Scientist: How does a minibinder cover a patch of exposed leucines while also satisfying the charges and backbone groups around it? That is the problem at this site on a protein adenylyltransferase.

The target is: MQLKKIKEILKKHENELREKFGIREIMIFGSTVRGEATEKSDVDILAEFEKDISLLDLVKAELYISRLLGIKVDLIPKEDLREELKDRILREAVPI

The starting binder is: MAEVARIVAGFSKGQKRKLKKLLFPRSAPVDGAYSKLKNSLKDTIVFLEENVGSKEDQQVILDAVLPGFEARANELRAQANNIKAVIRLA

Co-folded model of the target and the binder:
Amino acid sequence: MQLKKIKEILKKHENELREKFGIREIMIFGSTVRGEATEKSDVDILAEFEKDISLLDLVKAELYISRLLGIKVDLIPKEDLREELKDRILREAVPI
Amino acid sequence: MAEVARIVAGFSKGQKRKLKKLLFPRSAPVDGAYSKLKNSLKDTIVFLEENVGSKEDQQVILDAVLPGFEARANELRAQANNIKAVIRLA
């Protein structure tokens, strides 16, 4: 699935994602935005949550988004990014 | 963390680089153990959906195992914060 299509679907459901999971901001990063994604690649999604999120709620959000897009998704809270990679990832990340 | 700072201060630049690489493998945006735990819970939920026909029974099983997952997640989050502090010192 192309980056443009992923952005369209997520943008269309942005209010729903906020209401269900407290997601304030969604960005896409990794191989999908670099044009390097394969059929086996997960789509890396970076999310800012309105409040601390439990592991269960994170997994529920990830499953929901994965099913919405019909592809495997790796949903990562912004606060969980490795410090050493944070600047690089945030620089390449694109908002929906 | 004061003890860690003292020990790491004695490391060469090469030792610091190697330690950082061991603690944070290059290709993963989050801690590997946390990522595995997240995926294990995800796979558990999917397994329950596929193999347990009653949503109520799915929830009973999930409620029984979830405290262990959450406790481990909290441990890993605390450990990751300690590792971040070490990396800042290196």

Colleague: The structures and the effects of every mutation are computed, not measured. The binder's second and third helices lie against target L55, L56, V59 and L63. Each variant is compared with the reference, the best design so far.

Scientist: What does K38->V/L41->I/I45->L/L66->M do?

Colleague: Binder K38 touches target L55 and L58, pairs with E62 and D74, and hydrogen-bonds to the L75 backbone. The other three cover the leucine patch. The variant ranks lower. The binder shifts, and V38 only grazes target V59 and E62. Losing lysine's polar bonds is a plausible cause, though it isn't isolated.

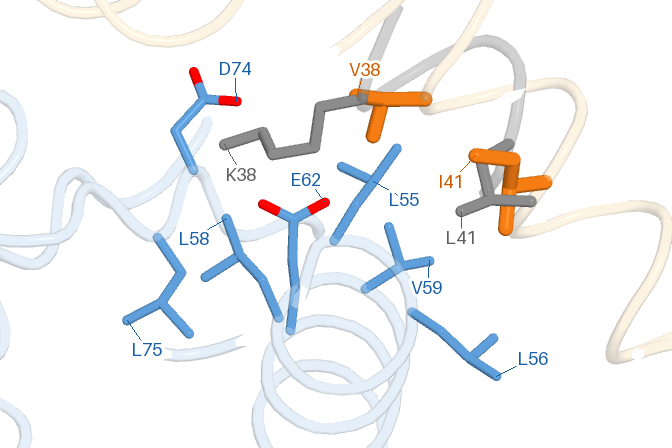
K38->V and L41->I, with old side chains gray, new ones orange, and target residues, including L55, E62 and D74, blue. Dashes in these pictures mark polar contacts in a single prediction; the discussion ignores those that don't recur across predictions.

Scientist: And K20->V?

Colleague: Binder K20, in the second helix, has no lasting target contact. The predicted effect is negative. Valine has none either, and binder L41 loses target L56, but the contacts offer no clear explanation.

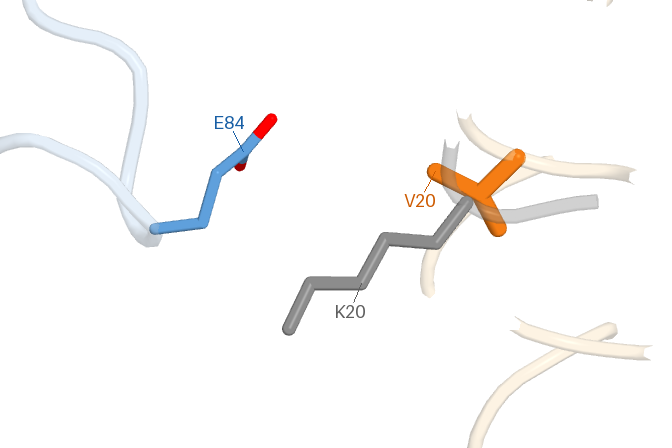
K20->V, with target E84.

Scientist: How about N39->S/L41->P/F69->D/E70->H?

Colleague: Binder L41 rests on target L55, L56 and V59, while binder E70 hydrogen-bonds to the backbone of both leucines. Binder N39 and F69 skim target E62 and L55, respectively. This is a far poorer predicted binder, with no reliable placement. Proline may disrupt the second helix, though the other mutations could contribute.

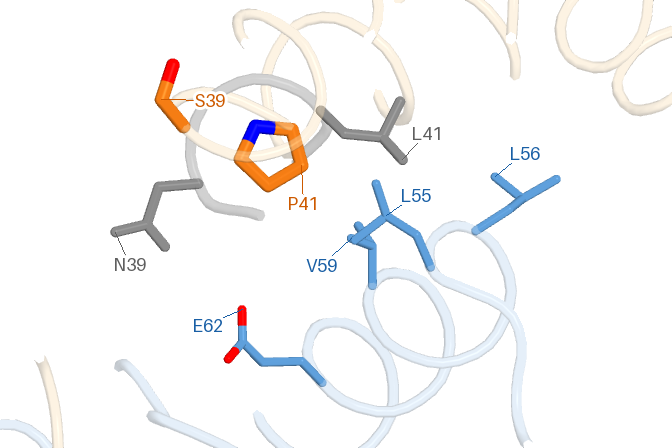
L41->P and N39->S, with target L55, L56, V59 and E62.

Scientist: What happens with Y34->D?

Colleague: Binder Y34 lies against target L55. The calculation strongly disfavors the variant and finds no convincing bound arrangement. A short, charged side chain probably cannot replace a ring covering leucine.

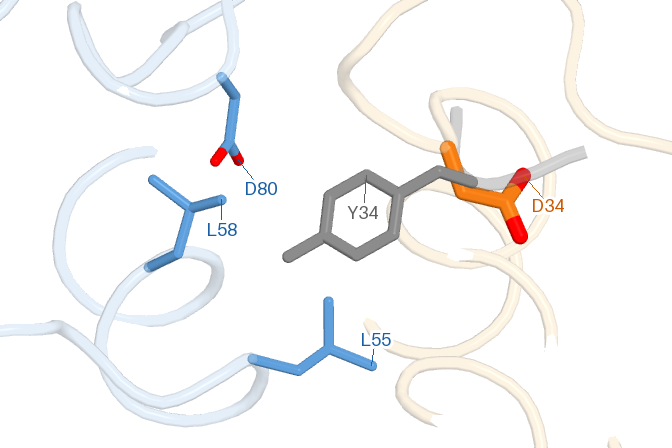
Y34->D, with target L55, L58 and D80.

Scientist: And F24->D/L62->P/R77->L/K84->R?

Colleague: Binder F24 rests on target R82 and E84, its backbone bonding to R82. The others make glancing contacts, including target L56, I53 and E83. The variant ranks far lower, and its placement is uncertain. Ring loss or a proline in the third helix could each be responsible.

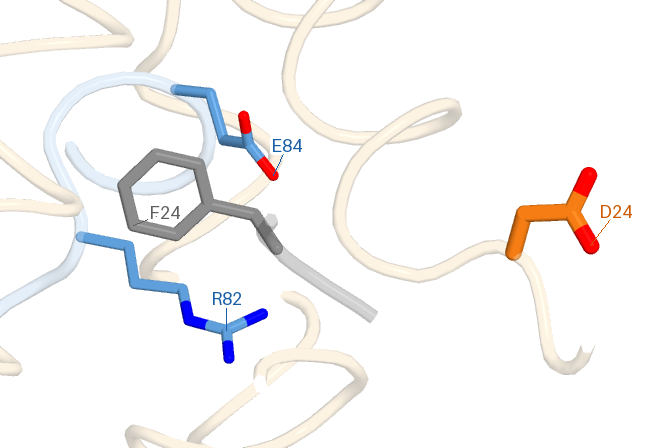
F24->D, laid onto the earlier design's pose, with target R82 and E84.

Scientist: What about R26->E?

Colleague: Binder R26 only brushes target R82. The predicted effect is positive, so E26 enters the reference. It also just brushes R82, while binder V46 gains contact with target L63. Replacing a positive charge near an arginine may relieve repulsion.

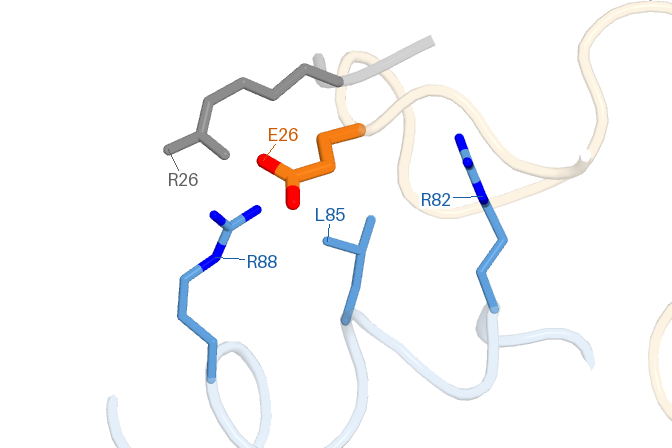
R26->E, with target R82, L85 and R88.

Scientist: How does K38->R/E49->D fare?

Colleague: Binder K38 bonds to target E62, D74 and the L75 backbone, and binder E49 pairs with target R67. The variant is far inferior by the score, with no dependable pose. Both charges are preserved, so shape or reach probably matters at one or both positions: arginine has a bulkier tip, and aspartate is shorter.

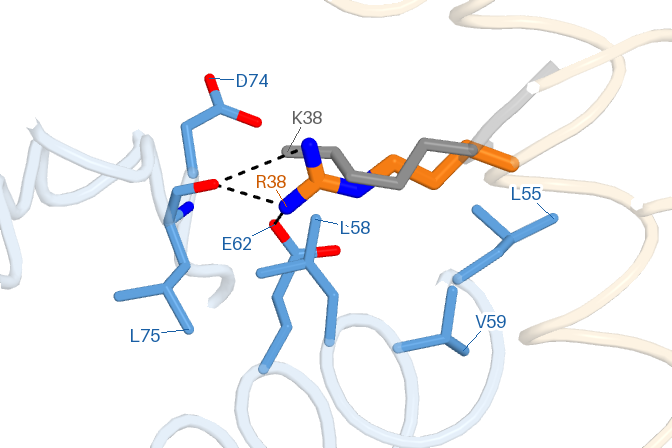
K38->R, with target E62, D74, L75 and their neighbors.

Scientist: And A28->V/P29->W/K42->I/R88->E?

Colleague: Binder A28 and P29 make backbone hydrogen bonds with target R82. Binder K42 lies across target V59 and L63 and pairs with E62, while binder R88 pairs with target E83. The predicted effect is strongly negative. V28 and W29 make no lasting contact, I42 touches target V59 and E62 without a salt bridge, and E88 puts like charge beside target E83. Several losses may add up.

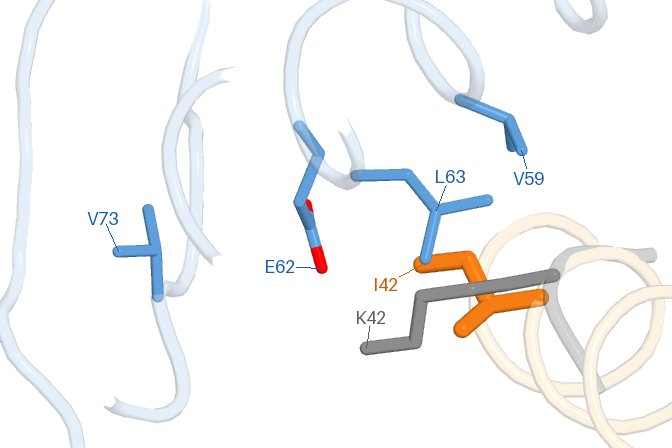
K42->I, with target V59, E62, L63 and V73.

Scientist: What does Y34->F do?

Colleague: The tyrosine sits on target L55. The variant is a better predicted binder and becomes the reference. F34 reaches both target L55 and L58, and binder K84 and I87 gain contact with target E83. Together with the aspartate result, this suggests the position suits a nonpolar ring that needs no hydroxyl.

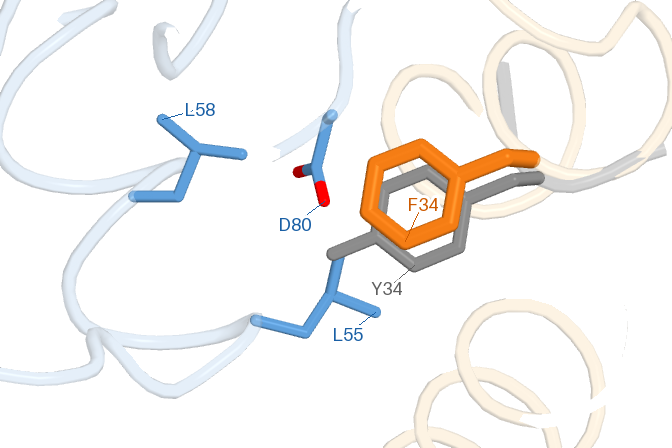
Y34->F, with target L55, L58 and D80.

Scientist: And P67->D?

Colleague: Binder P67, in the third helix, has no stable target contact. The variant ranks far lower. Aspartate makes none either, but the binder moves and its F24 leaves target R82 and E84. Proline may set a helix shape that positions other residues.

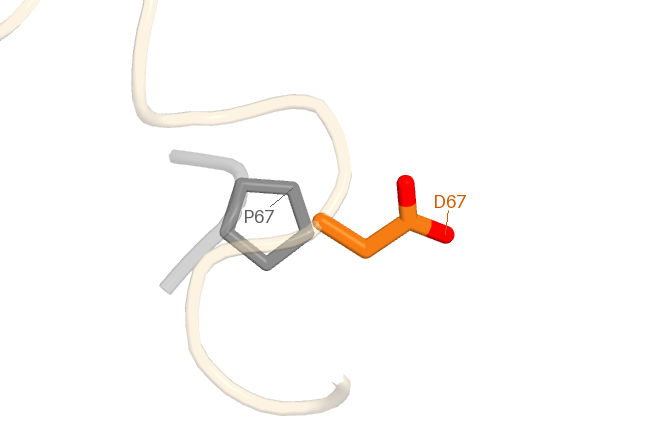
P67->D, with no target residue close enough to draw.

Scientist: What about P25->K/S40->E/L66->I/R72->E?

Colleague: Of these, only binder L66 consistently touches the target, at L56. The calculation favors the variant, and all four mutations carry forward. I66 keeps that contact, and the others remain off the interface. Binder F24 trades target R82 for E83, while binder D31 picks up R82. No single mutation can take the credit.

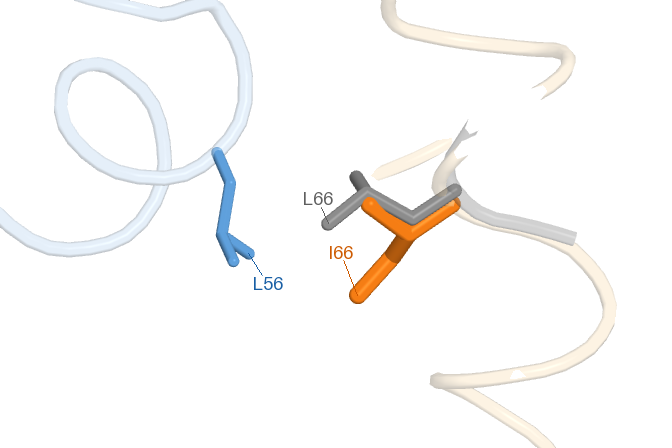
L66->I, with target L56.

Scientist: How does K38->A/I45->T/E70->Q/K84->I do?

Colleague: Binder K38 bridges target E62 and D74, and binder I45 covers target L63. Binder E70 bonds to the target backbone at L55 and L56, as binder K84 does at E79 and L81. This is a much poorer predicted binder, without a trustworthy pose. Removing three charges and a hydrophobic contact together probably costs too much of the interface.

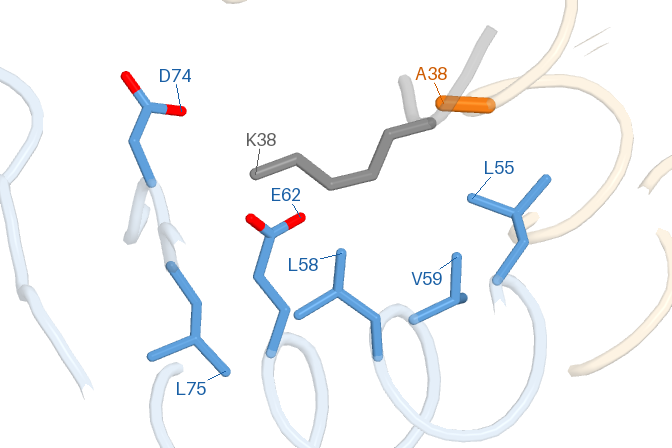
K38->A, with target E62, D74, L75 and their neighbors.

Scientist: And F11->M?

Colleague: Binder F11 sits in a loop without persistent target contact. The predicted effect is about neutral, so the reference keeps F11. Methionine also stays off the target, which may be why little changes.

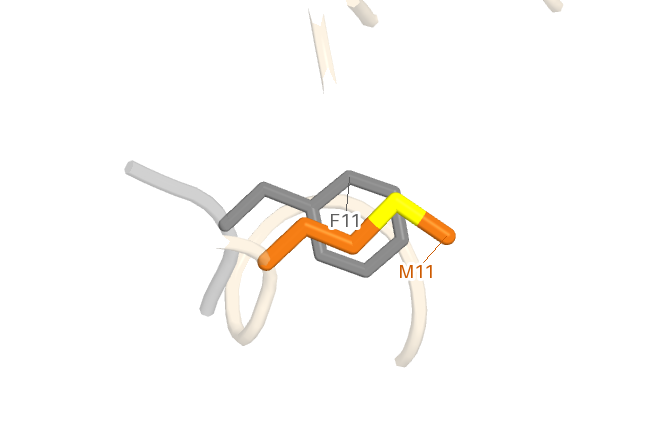
F11->M, with no target residue within drawing range.

Scientist: What happens with P29->K/G32->E?

Colleague: In the current reference, neither of these second-helix residues holds a target contact. The variant is superior by the score, and both mutations are kept. Neither new side chain engages the target, though binder R88 is no longer near the like charge of target K86. Replacing proline and glycine may steady the helix, but the contacts don't establish that.

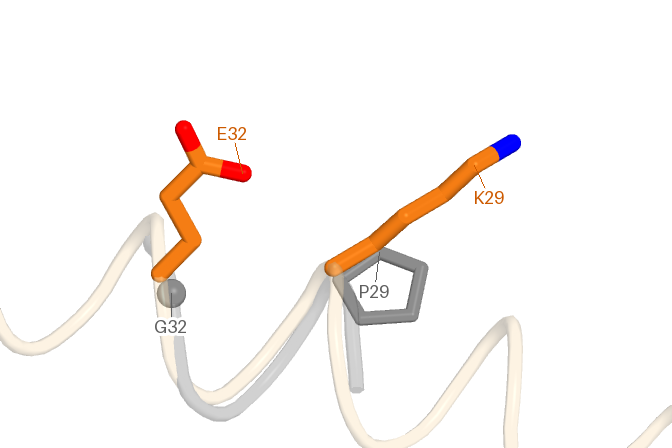
P29->K and G32->E, with no target residue near enough to show.

Scientist: And L37->W/E70->H?

Colleague: Binder L37 touches target L55. Binder E70 lies against target S54 and L55 and bonds to the L55 and L56 backbone. The calculation strongly disfavors the pair. W37 reaches target L55 and V59, but H70 merely grazes L56, and binder F34 and K38 both lose target L58. Lost hydrogen bonds and crowding by tryptophan are both plausible causes.

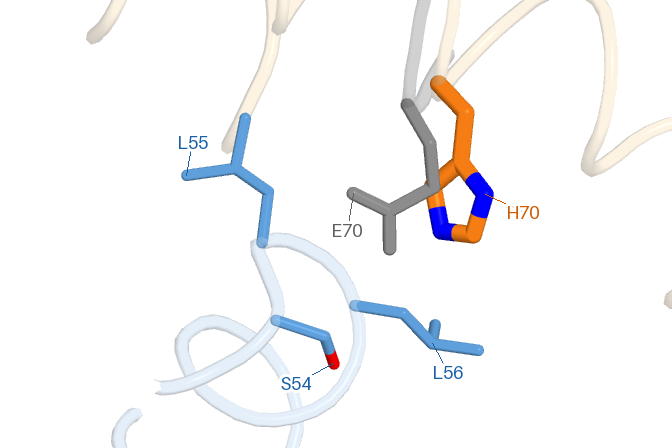
E70->H, with target S54, L55 and L56.

Scientist: What does E70->W do?

Colleague: It replaces that same glutamate, bonded to the backbone of target L55 and L56. The variant ranks lower, and W70 makes no lasting target contact. Glutamate probably caps the exposed backbone NH groups at the start of the target helix, which tryptophan cannot do.

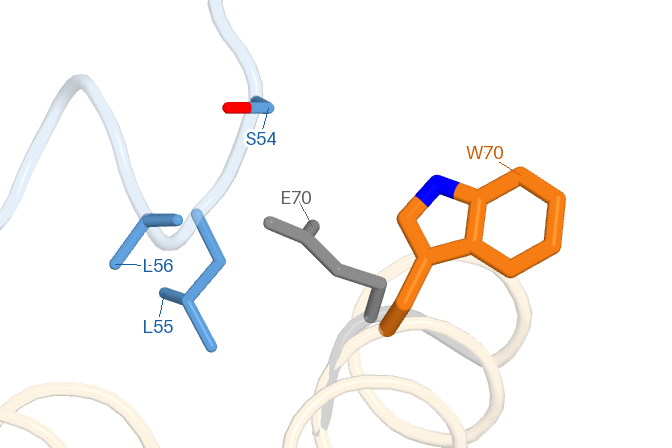
E70->W, with target S54, L55 and L56.

Scientist: Which design is best overall?

Colleague: The one carrying P25->K/R26->E/P29->K/G32->E/Y34->F/S40->E/L66->I/R72->E. It ranks far higher than the start, with a confidently predicted interface.

Its sequence is: MAEVARIVAGFSKGQKRKLKKLLFKESAKVDEAFSKLKNELKDTIVFLEENVGSKEDQQVILDAVIPGFEAEANELRAQANNIKAVIRLA

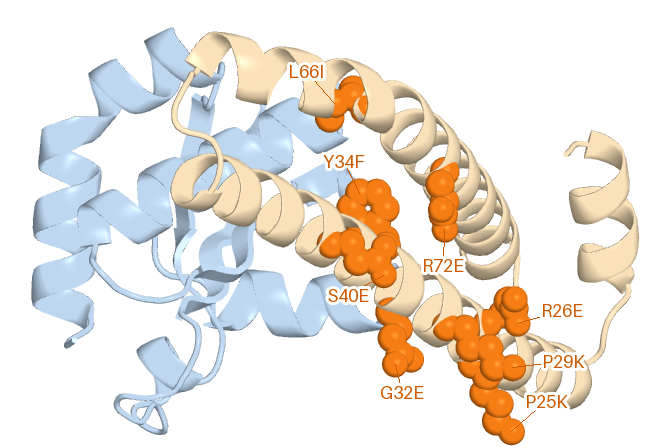
The final complex, with the target pale blue, the binder pale orange, and side chains that differ from the start as orange spheres.

Scientist: So what does this target want from a binder?

Colleague: The predictions favor nonpolar cover over target L55, L56, L58, V59 and L63, supplied by binder F34, L37, L41, I45, V46, I66, F69 and A73. At position 34, phenylalanine is preferred to tyrosine, and aspartate is strongly disfavored.

Around that patch, they favor polar groups with suitable reach: glutamate at binder position 70 for the target's helix backbone, and lysine at 38 for target E62, D74 and the L75 backbone. Binder K42, E49, R77 and R88 pair with target E62, R67, D80 and E83, respectively, while binder F24 and K84 hold the region from target E79 to E84. Of these surrounding positions, only 70 is tested alone.

The predictions argue against losing those polar bonds or replacing binder K20 with valine or P67 with aspartate, although neither position steadily touches the target. Less certainly, since the mutations come in groups, they disfavor new prolines in the contacting helices and an acid beside target E83.